# Fitting a nanobody to a Flavobacteriaceae DUF695 protein

A phenylalanine on a β-strand marks this site on the target, a DUF695 domain-containing protein from Flavobacteriaceae. It shares the surface with aliphatic side chains, several glutamates and a stretch of helix. The structures and binding effects here come from computation, so treat them as plausible guesses rather than measurements.

Target: MSDQSMSIRVLEVGGFKATGVINMSYANFSDKDKYPYAFVIELSLVETEREYPTWEENERLEEIENNIIDILRRTQSDIHYVGKMTRRGVRDIFCYLASDDIDGEAIGAYCDTIEDTIDIHIEIEEDKDWEIVSKLIS

Starting nanobody: QVQLQESGGGLVQPGGSLRLSCAASGSTFSRYTMGWYRQPPGKQREWVATIIGAGVTNYADSVKGRFAISRDNAKNTVYLQMNDLKPEDTAVYYCNAVWAVDDSWGQGTQVTVSS

Numbering is sequential along each chain, not an antibody scheme. Each step modifies the parent, meaning the best design so far. Mutated residues always belong to the binder, and the partners they touch belong to the target.

## CDR3 and the neighbouring loops

Step 1 changes aspartate 102 to tyrosine and aspartate 103 to glutamate. In CDR3, Asp102 forms a salt bridge with target Lys135, and Asp103 hydrogen-bonds to the Gly14 backbone. The prediction is about level, so the parent stays. In a shifted pose, Tyr102 lies against Ile132 and Lys135 and bonds to nearby backbone, while Glu103 adds Val13. These gains may offset the lost bridge.

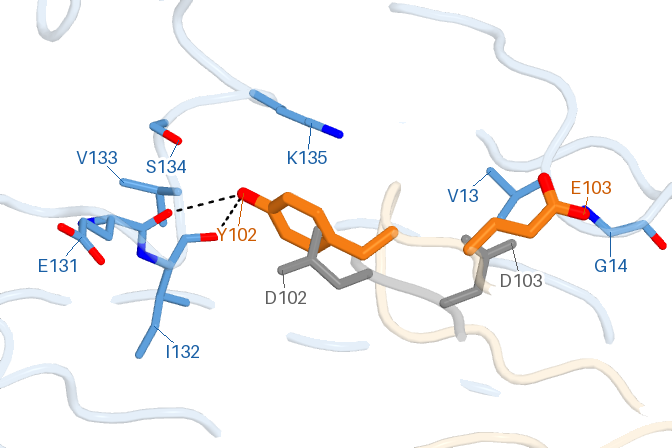
Aspartate 102 to tyrosine and aspartate 103 to glutamate near Gly14 and Lys135, with old side chains gray, new ones orange and target residues blue. Each close-up shows one of several predicted models, with close polar atoms joined by dashes; the text goes by what most predictions agree on, which may be fewer bonds.

Step 2 mutates threonine 33 to valine in CDR1, where the threonine grazes Arg87. It comes out behind in the prediction. Valine only brushes Glu42 and Arg87, and such faint contacts do not explain the loss.

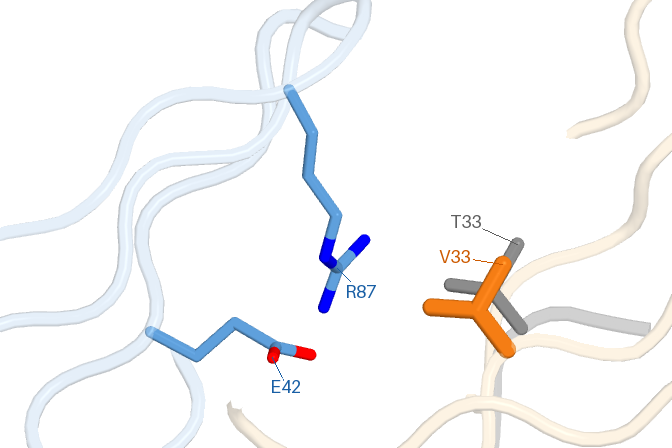
Threonine 33 to valine beside target Glu42 and Arg87.

Step 3 combines threonine 50 to serine, valine 56 to alanine, tryptophan 99 to asparagine and alanine 100 to asparagine. Thr50 has no regular partner, Val56 touches Val46, Trp99 covers Val40, Glu123 and Ile132, and Ala100 meets Phe94. The variant falls far behind in the prediction and cannot be placed reliably on the target. Removing so much nonpolar surface is the likely cause.

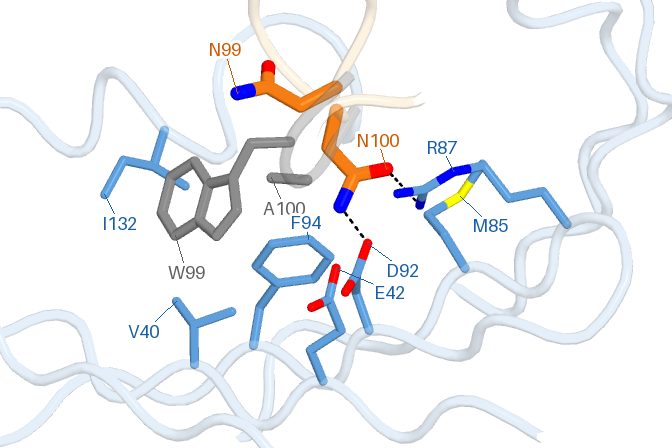
Tryptophan 99 and alanine 100, each to asparagine, near target Val40, Phe94 and Ile132.

Step 4 tries valine 101 to isoleucine, where the valine rests against Met85, Lys135 and Leu136. The predicted result is roughly a tie, and the parent stays. Isoleucine has the same partners, so its extra carbon apparently adds little.

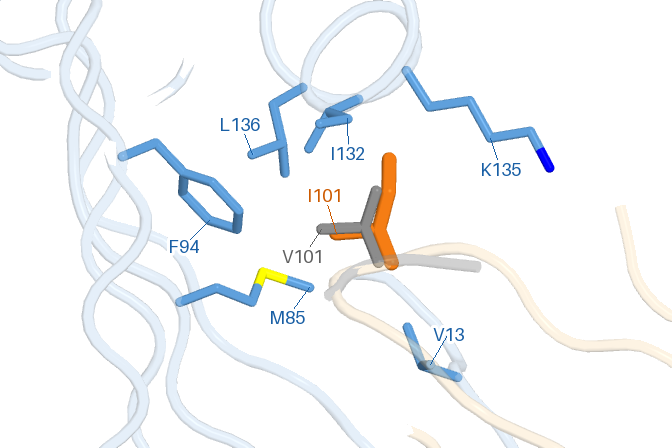
Valine 101 to isoleucine among target Met85, Lys135 and Leu136.

Step 5 makes arginine 31 to lysine, isoleucine 52 to threonine, valine 98 to isoleucine and tryptophan 99 to phenylalanine. Arg31 pairs with Glu123 and Glu125, Ile52 skims Ser44, Val98 touches Val13 and Arg87, and Trp99 spans Val40, Glu123 and Ile132. This set comes out ahead in the prediction and becomes the parent. Lys31 keeps the Glu125 bridge, Ile98 adds Gly14, and Phe99 retains Val40 and Ile132. Hydrogen bonds appear from binder Thr33 to Arg87 and from the binder's Gly53 backbone to Glu42. Smaller side chains may let the loops settle closer, though no single mutation can be credited.

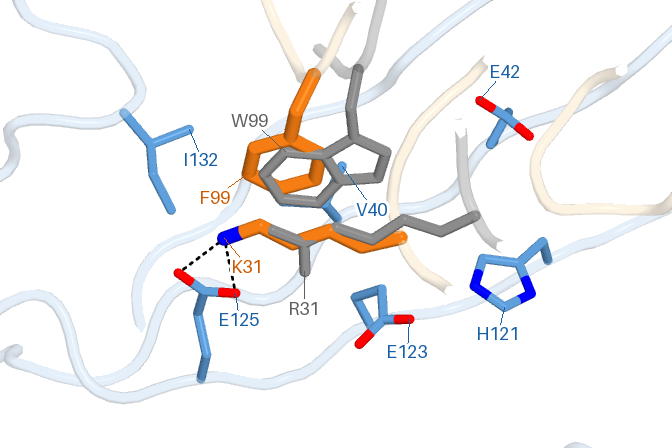
Arginine 31 to lysine and tryptophan 99 to phenylalanine near target Val40, Glu125 and Ile132.

Step 6 brings serine 30 to valine, phenylalanine 99 to tyrosine, aspartate 102 to glutamine and aspartate 103 to leucine. Ser30 grazes His121 and Glu123, Phe99 covers Val40 and Ile132, and the aspartates hold Lys135 and Gly14. The prediction puts it behind. Val30 meets His121 and Tyr99 bonds to Glu125, but both aspartates' polar links disappear, which probably costs more.

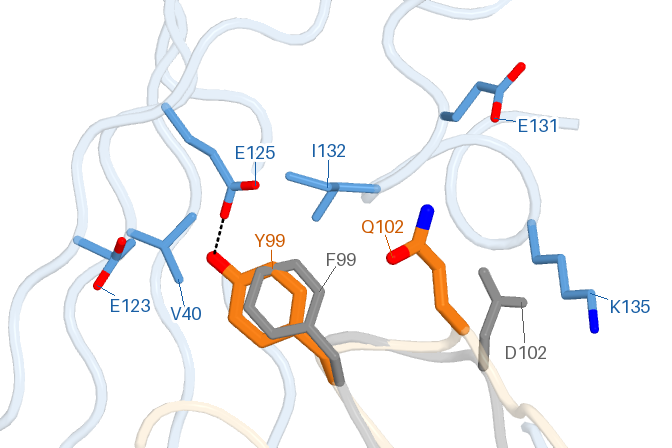
Phenylalanine 99 to tyrosine and aspartate 102 to glutamine near target Glu125, Ile132 and Lys135.

Step 7 changes lysine 31 to valine, threonine 52 to lysine, phenylalanine 99 to leucine and alanine 100 to tyrosine. Lys31 bridges to Glu125, Thr52 lightly touches Glu42, Ser44 and Val90, and Phe99 and Ala100 cover Val40, Ile132 and Phe94. It trails the parent in the prediction. Tyr100 takes over that hydrophobic patch, leaving Leu99 without a stable partner. Losing the salt bridge and both hydrogen bonds from step 5 may explain the drop.

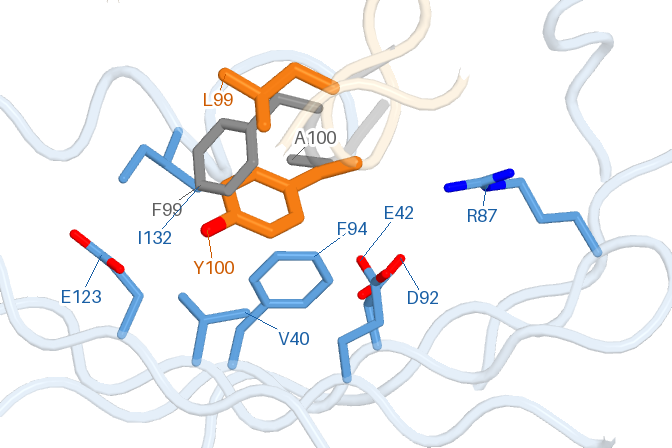
Alanine 100 to tyrosine and phenylalanine 99 to leucine near target Val40, Phe94 and Ile132.

## CDR2 and the base of CDR3

Step 8 mutates asparagine 58 to tyrosine in CDR2, where the asparagine only just reaches Thr48. The mutation comes out ahead in the prediction and is carried forward. Tyr58 lies against Gly89 and hydrogen-bonds to the backbones of Leu45 and Gly89. Its long, rigid ring probably delivers a hydroxyl to groups that asparagine cannot reach.

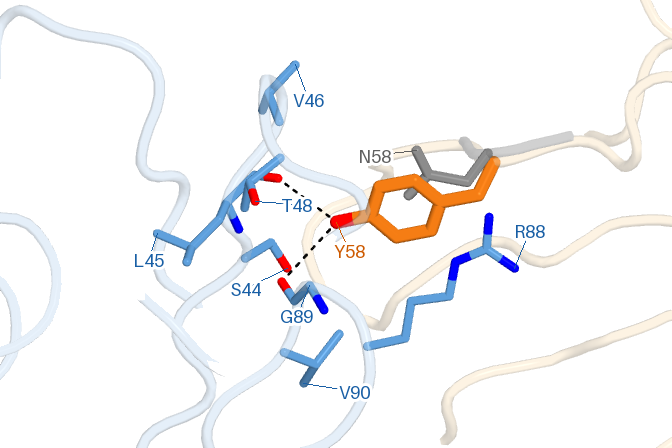
Asparagine 58 to tyrosine beside target Leu45, Thr48 and Gly89.

Step 9 pairs glycine 53 to alanine with aspartate 103 to glutamate. The Gly53 backbone bonds to Glu42, and Asp103 to the Gly14 backbone. The pair moves ahead in the prediction, giving a new parent. Both bonds survive, Ala53 gains His121, and binder Glu103 and Val101 both gain Val13. Extra packing around existing bonds likely helps, but neither mutation is tested alone.

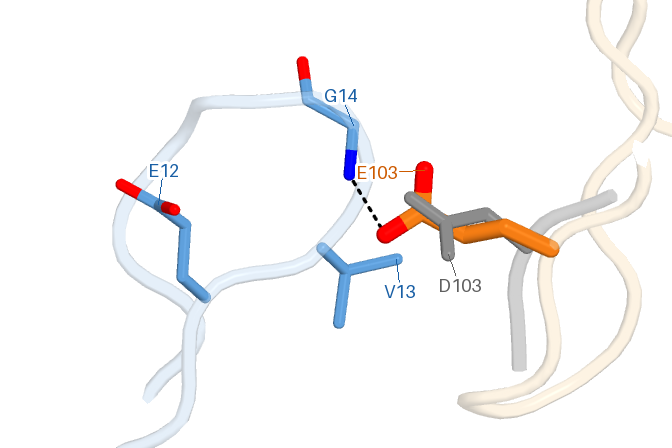
Aspartate 103 to glutamate beside target Glu12, Val13 and Gly14.

Step 10 makes threonine 52 to asparagine, isoleucine 98 to valine, alanine 100 to glycine and glutamate 103 to aspartate. In this parent Thr52 bonds to Ser44, Ile98 and Glu103 touch Val13, and Ala100 sits on Phe94. The variant lands far behind in the prediction. Asn52 and Val98 keep those partners, but Gly100 merely skims Phe94 and Asp103 loses Val13. Thinner packing and a more flexible CDR3 are plausible causes.

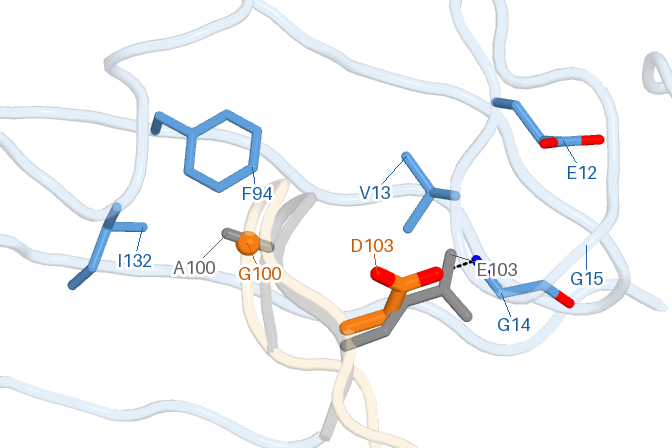
Alanine 100 to glycine and glutamate 103 to aspartate near target Val13, Gly14 and Phe94.

## CDR1 on the acidic strand, CDR3 at the helix

Step 11 tries serine 30 to arginine and threonine 33 to isoleucine. Ser30 brushes His121, and Thr33 now bonds to Glu42. The prediction hardly moves, and neither is kept. Arg30 forms a salt bridge with Glu123 while Ile33 leans on Glu42 and Val90, perhaps balancing the lost hydrogen bond.

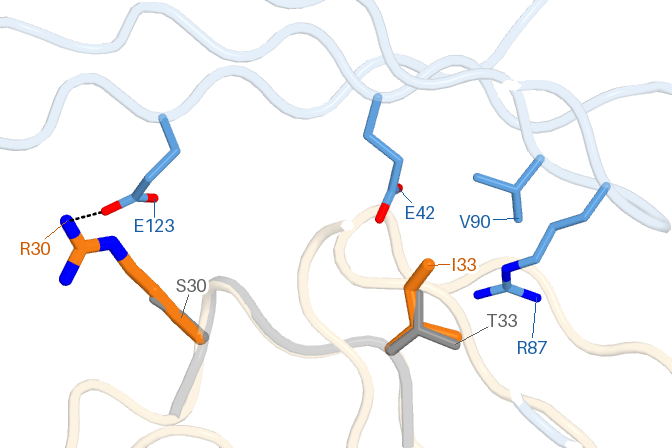
Serine 30 to arginine and threonine 33 to isoleucine near target Glu42, Val90 and Glu123.

Step 12 changes serine 30 to threonine, at the same glancing contact with His121. It draws about level in the prediction, leaving the parent in place. Threonine touches just as lightly, which suggests a peripheral position.

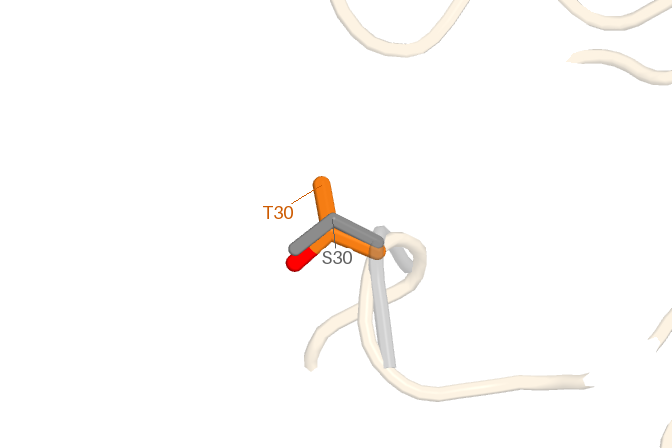
Serine 30 to threonine, with no target residue close enough to draw.

Step 13 combines serine 30 to aspartate, phenylalanine 99 to methionine, valine 101 to threonine and glutamate 103 to valine. Ser30 grazes His121, Phe99 covers Val40 and Ile132, Val101 contacts Leu11, Val13, Lys135 and Leu136, and Glu103 bonds to Gly14. The prediction leaves this set far behind. Met99 keeps both partners, but Thr101 loses Leu11 and Val103 cannot make the side-chain hydrogen bond. That loss and a hydroxyl in greasy surroundings may both contribute.

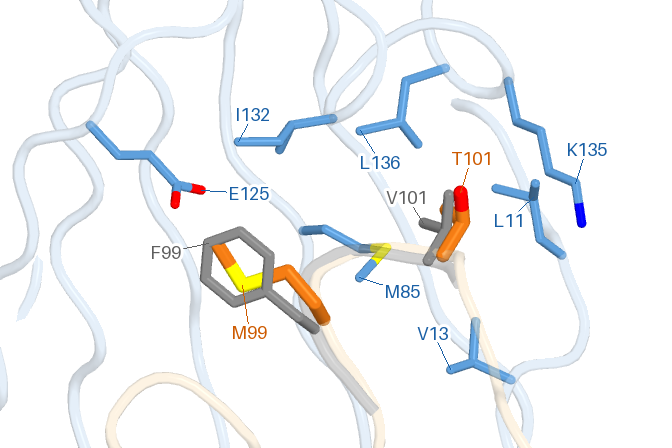
Valine 101 to threonine and phenylalanine 99 to methionine near target Leu11, Ile132 and Leu136.

Step 14 mutates aspartate 102 to proline, at the salt bridge to Lys135. It comes out far behind in the prediction, with no dependable bound structure. Step 1 loses this bridge without a net penalty, so proline's restricted backbone probably does additional harm by distorting CDR3.

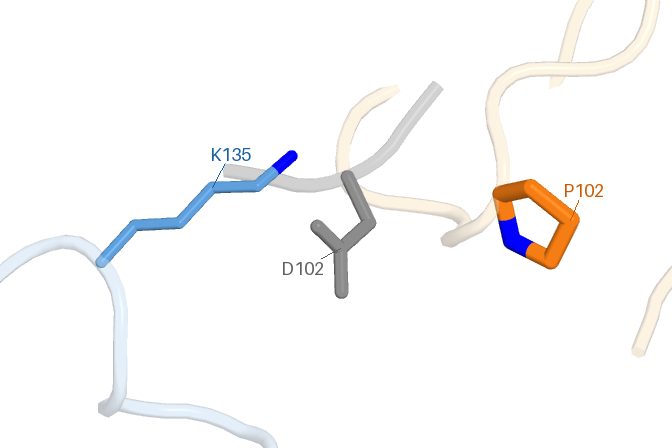
Aspartate 102 to proline, laid onto the parent's pose beside target Lys135.

Step 15 makes lysine 31 to tyrosine and valine 101 to isoleucine. Lys31 lies on Glu123 and pairs with Glu125, while Val101 sits among Leu11, Val13 and the helix. In the prediction, the pair drops far behind. Tyr31 replaces the salt bridge with a hydrogen bond, and Ile101 trades Val13 for Met85. The lost charge is the likelier cause, although step 4's neutral isoleucine comes from a different parent.

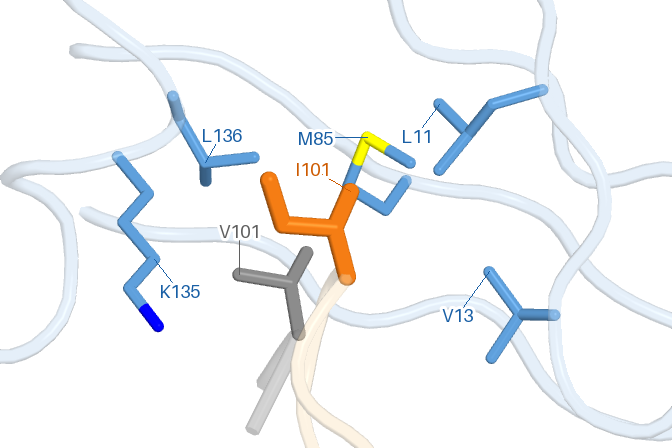
Valine 101 to isoleucine among target Leu11, Val13, Met85 and Leu136.

## Around the target's Glu42 strand

Step 16 changes serine 30 to asparagine, tyrosine 58 to threonine, isoleucine 98 to valine and aspartate 102 to serine. Ser30 skims His121, Tyr58 bonds to Leu45 and Gly89, Ile98 touches Val13, and Asp102 pairs with Lys135. The result is far behind in the prediction. Positions 30 and 98 keep their partners, but Thr58 loses both backbone bonds and Ser102 disengages, which likely accounts for much of the decline.

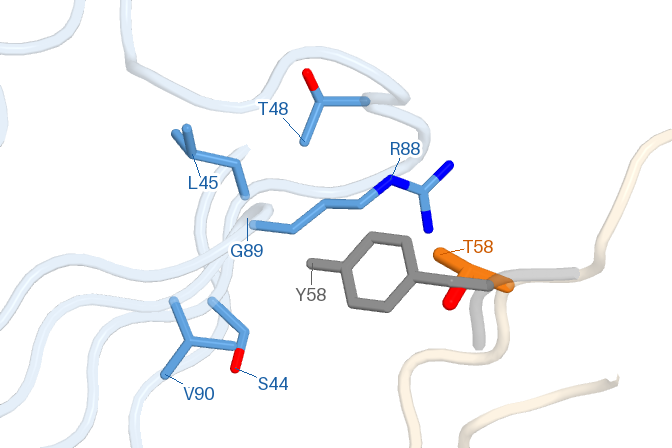
Tyrosine 58 to threonine near target Leu45, Thr48 and Gly89.

Step 17 tries threonine 33 to asparagine, where the threonine hydrogen-bonds to Glu42. The two designs are about even in the prediction, so threonine stays. Asparagine also bonds to Glu42 and seems an adequate substitute donor.

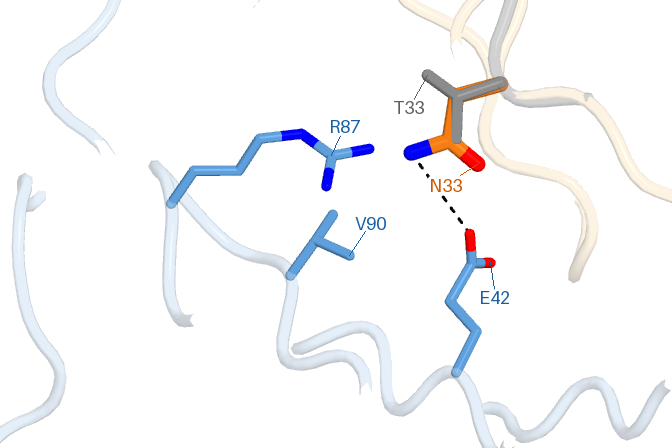
Threonine 33 to asparagine beside target Glu42, Arg87 and Val90.

Step 18 mutates alanine 53 to leucine. Ala53 touches His121 and bonds to Glu42 through its backbone. Leucine comes out far behind in the prediction. It keeps both contacts and also presses against Glu42, while binder Lys31 loses Glu123. The contacts hardly explain so large a drop, though crowding a charged group with nonpolar bulk is one possibility.

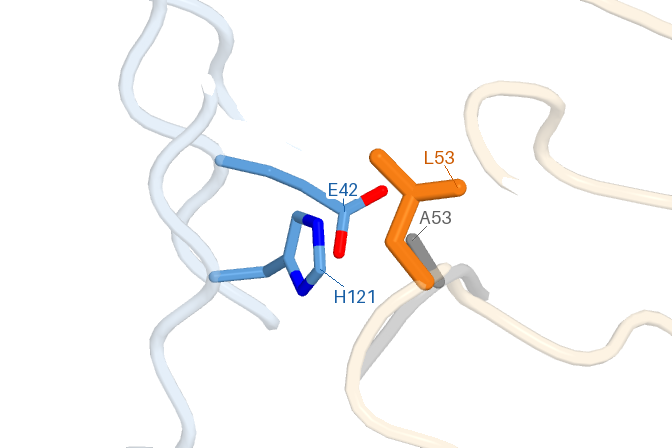
Alanine 53 to leucine beside target Glu42 and His121.

## The whole interface

The best design is the one from step 9, far ahead of the start in the prediction and with a confidently modelled interface. It carries Lys31, Thr52, Ile98 and Phe99 from step 5, Tyr58 from step 8, and Ala53 and Glu103 from step 9.

Final nanobody: QVQLQESGGGLVQPGGSLRLSCAASGSTFSKYTMGWYRQPPGKQREWVATITAAGVTYYADSVKGRFAISRDNAKNTVYLQMNDLKPEDTAVYYCNAIFAVDESWGQGTQVTVSS

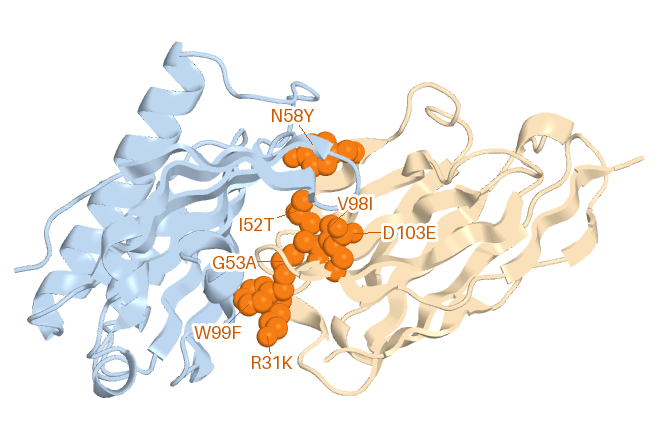
The final complex, with the target pale blue, the binder pale orange and side chains that differ from the start as orange spheres.

The predictions favor a hydrophobic CDR3: Ile98 on target Val13, Phe99 on Val40 and Ile132, Ala100 on Phe94, and Val101 between Leu11, Val13 and the helix. Two acidic residues follow, with Asp102 facing Lys135 and Glu103 reaching the Gly14 backbone. The binder's framework adds Tyr37 on Gly14, Trp47 on Phe16 and Arg88, and Lys64 paired with Glu49, none of them varied here.

In the binder's other loops, the predictions favor a positive charge at 31 for Glu125, small polar residues at 33 and 52 for Glu42 and Ser44, and alanine at 53. Tyrosine at 58, bonded to the target backbone, is the clearest individual gain, while position 30 looks fairly permissive. They argue against proline at 102, leucine's bulk at 53 and valine at 33. On weaker evidence from combined mutations, they also discourage removing the charge at 31, making 99 to 101 smaller or more polar, and putting an aliphatic residue at 103.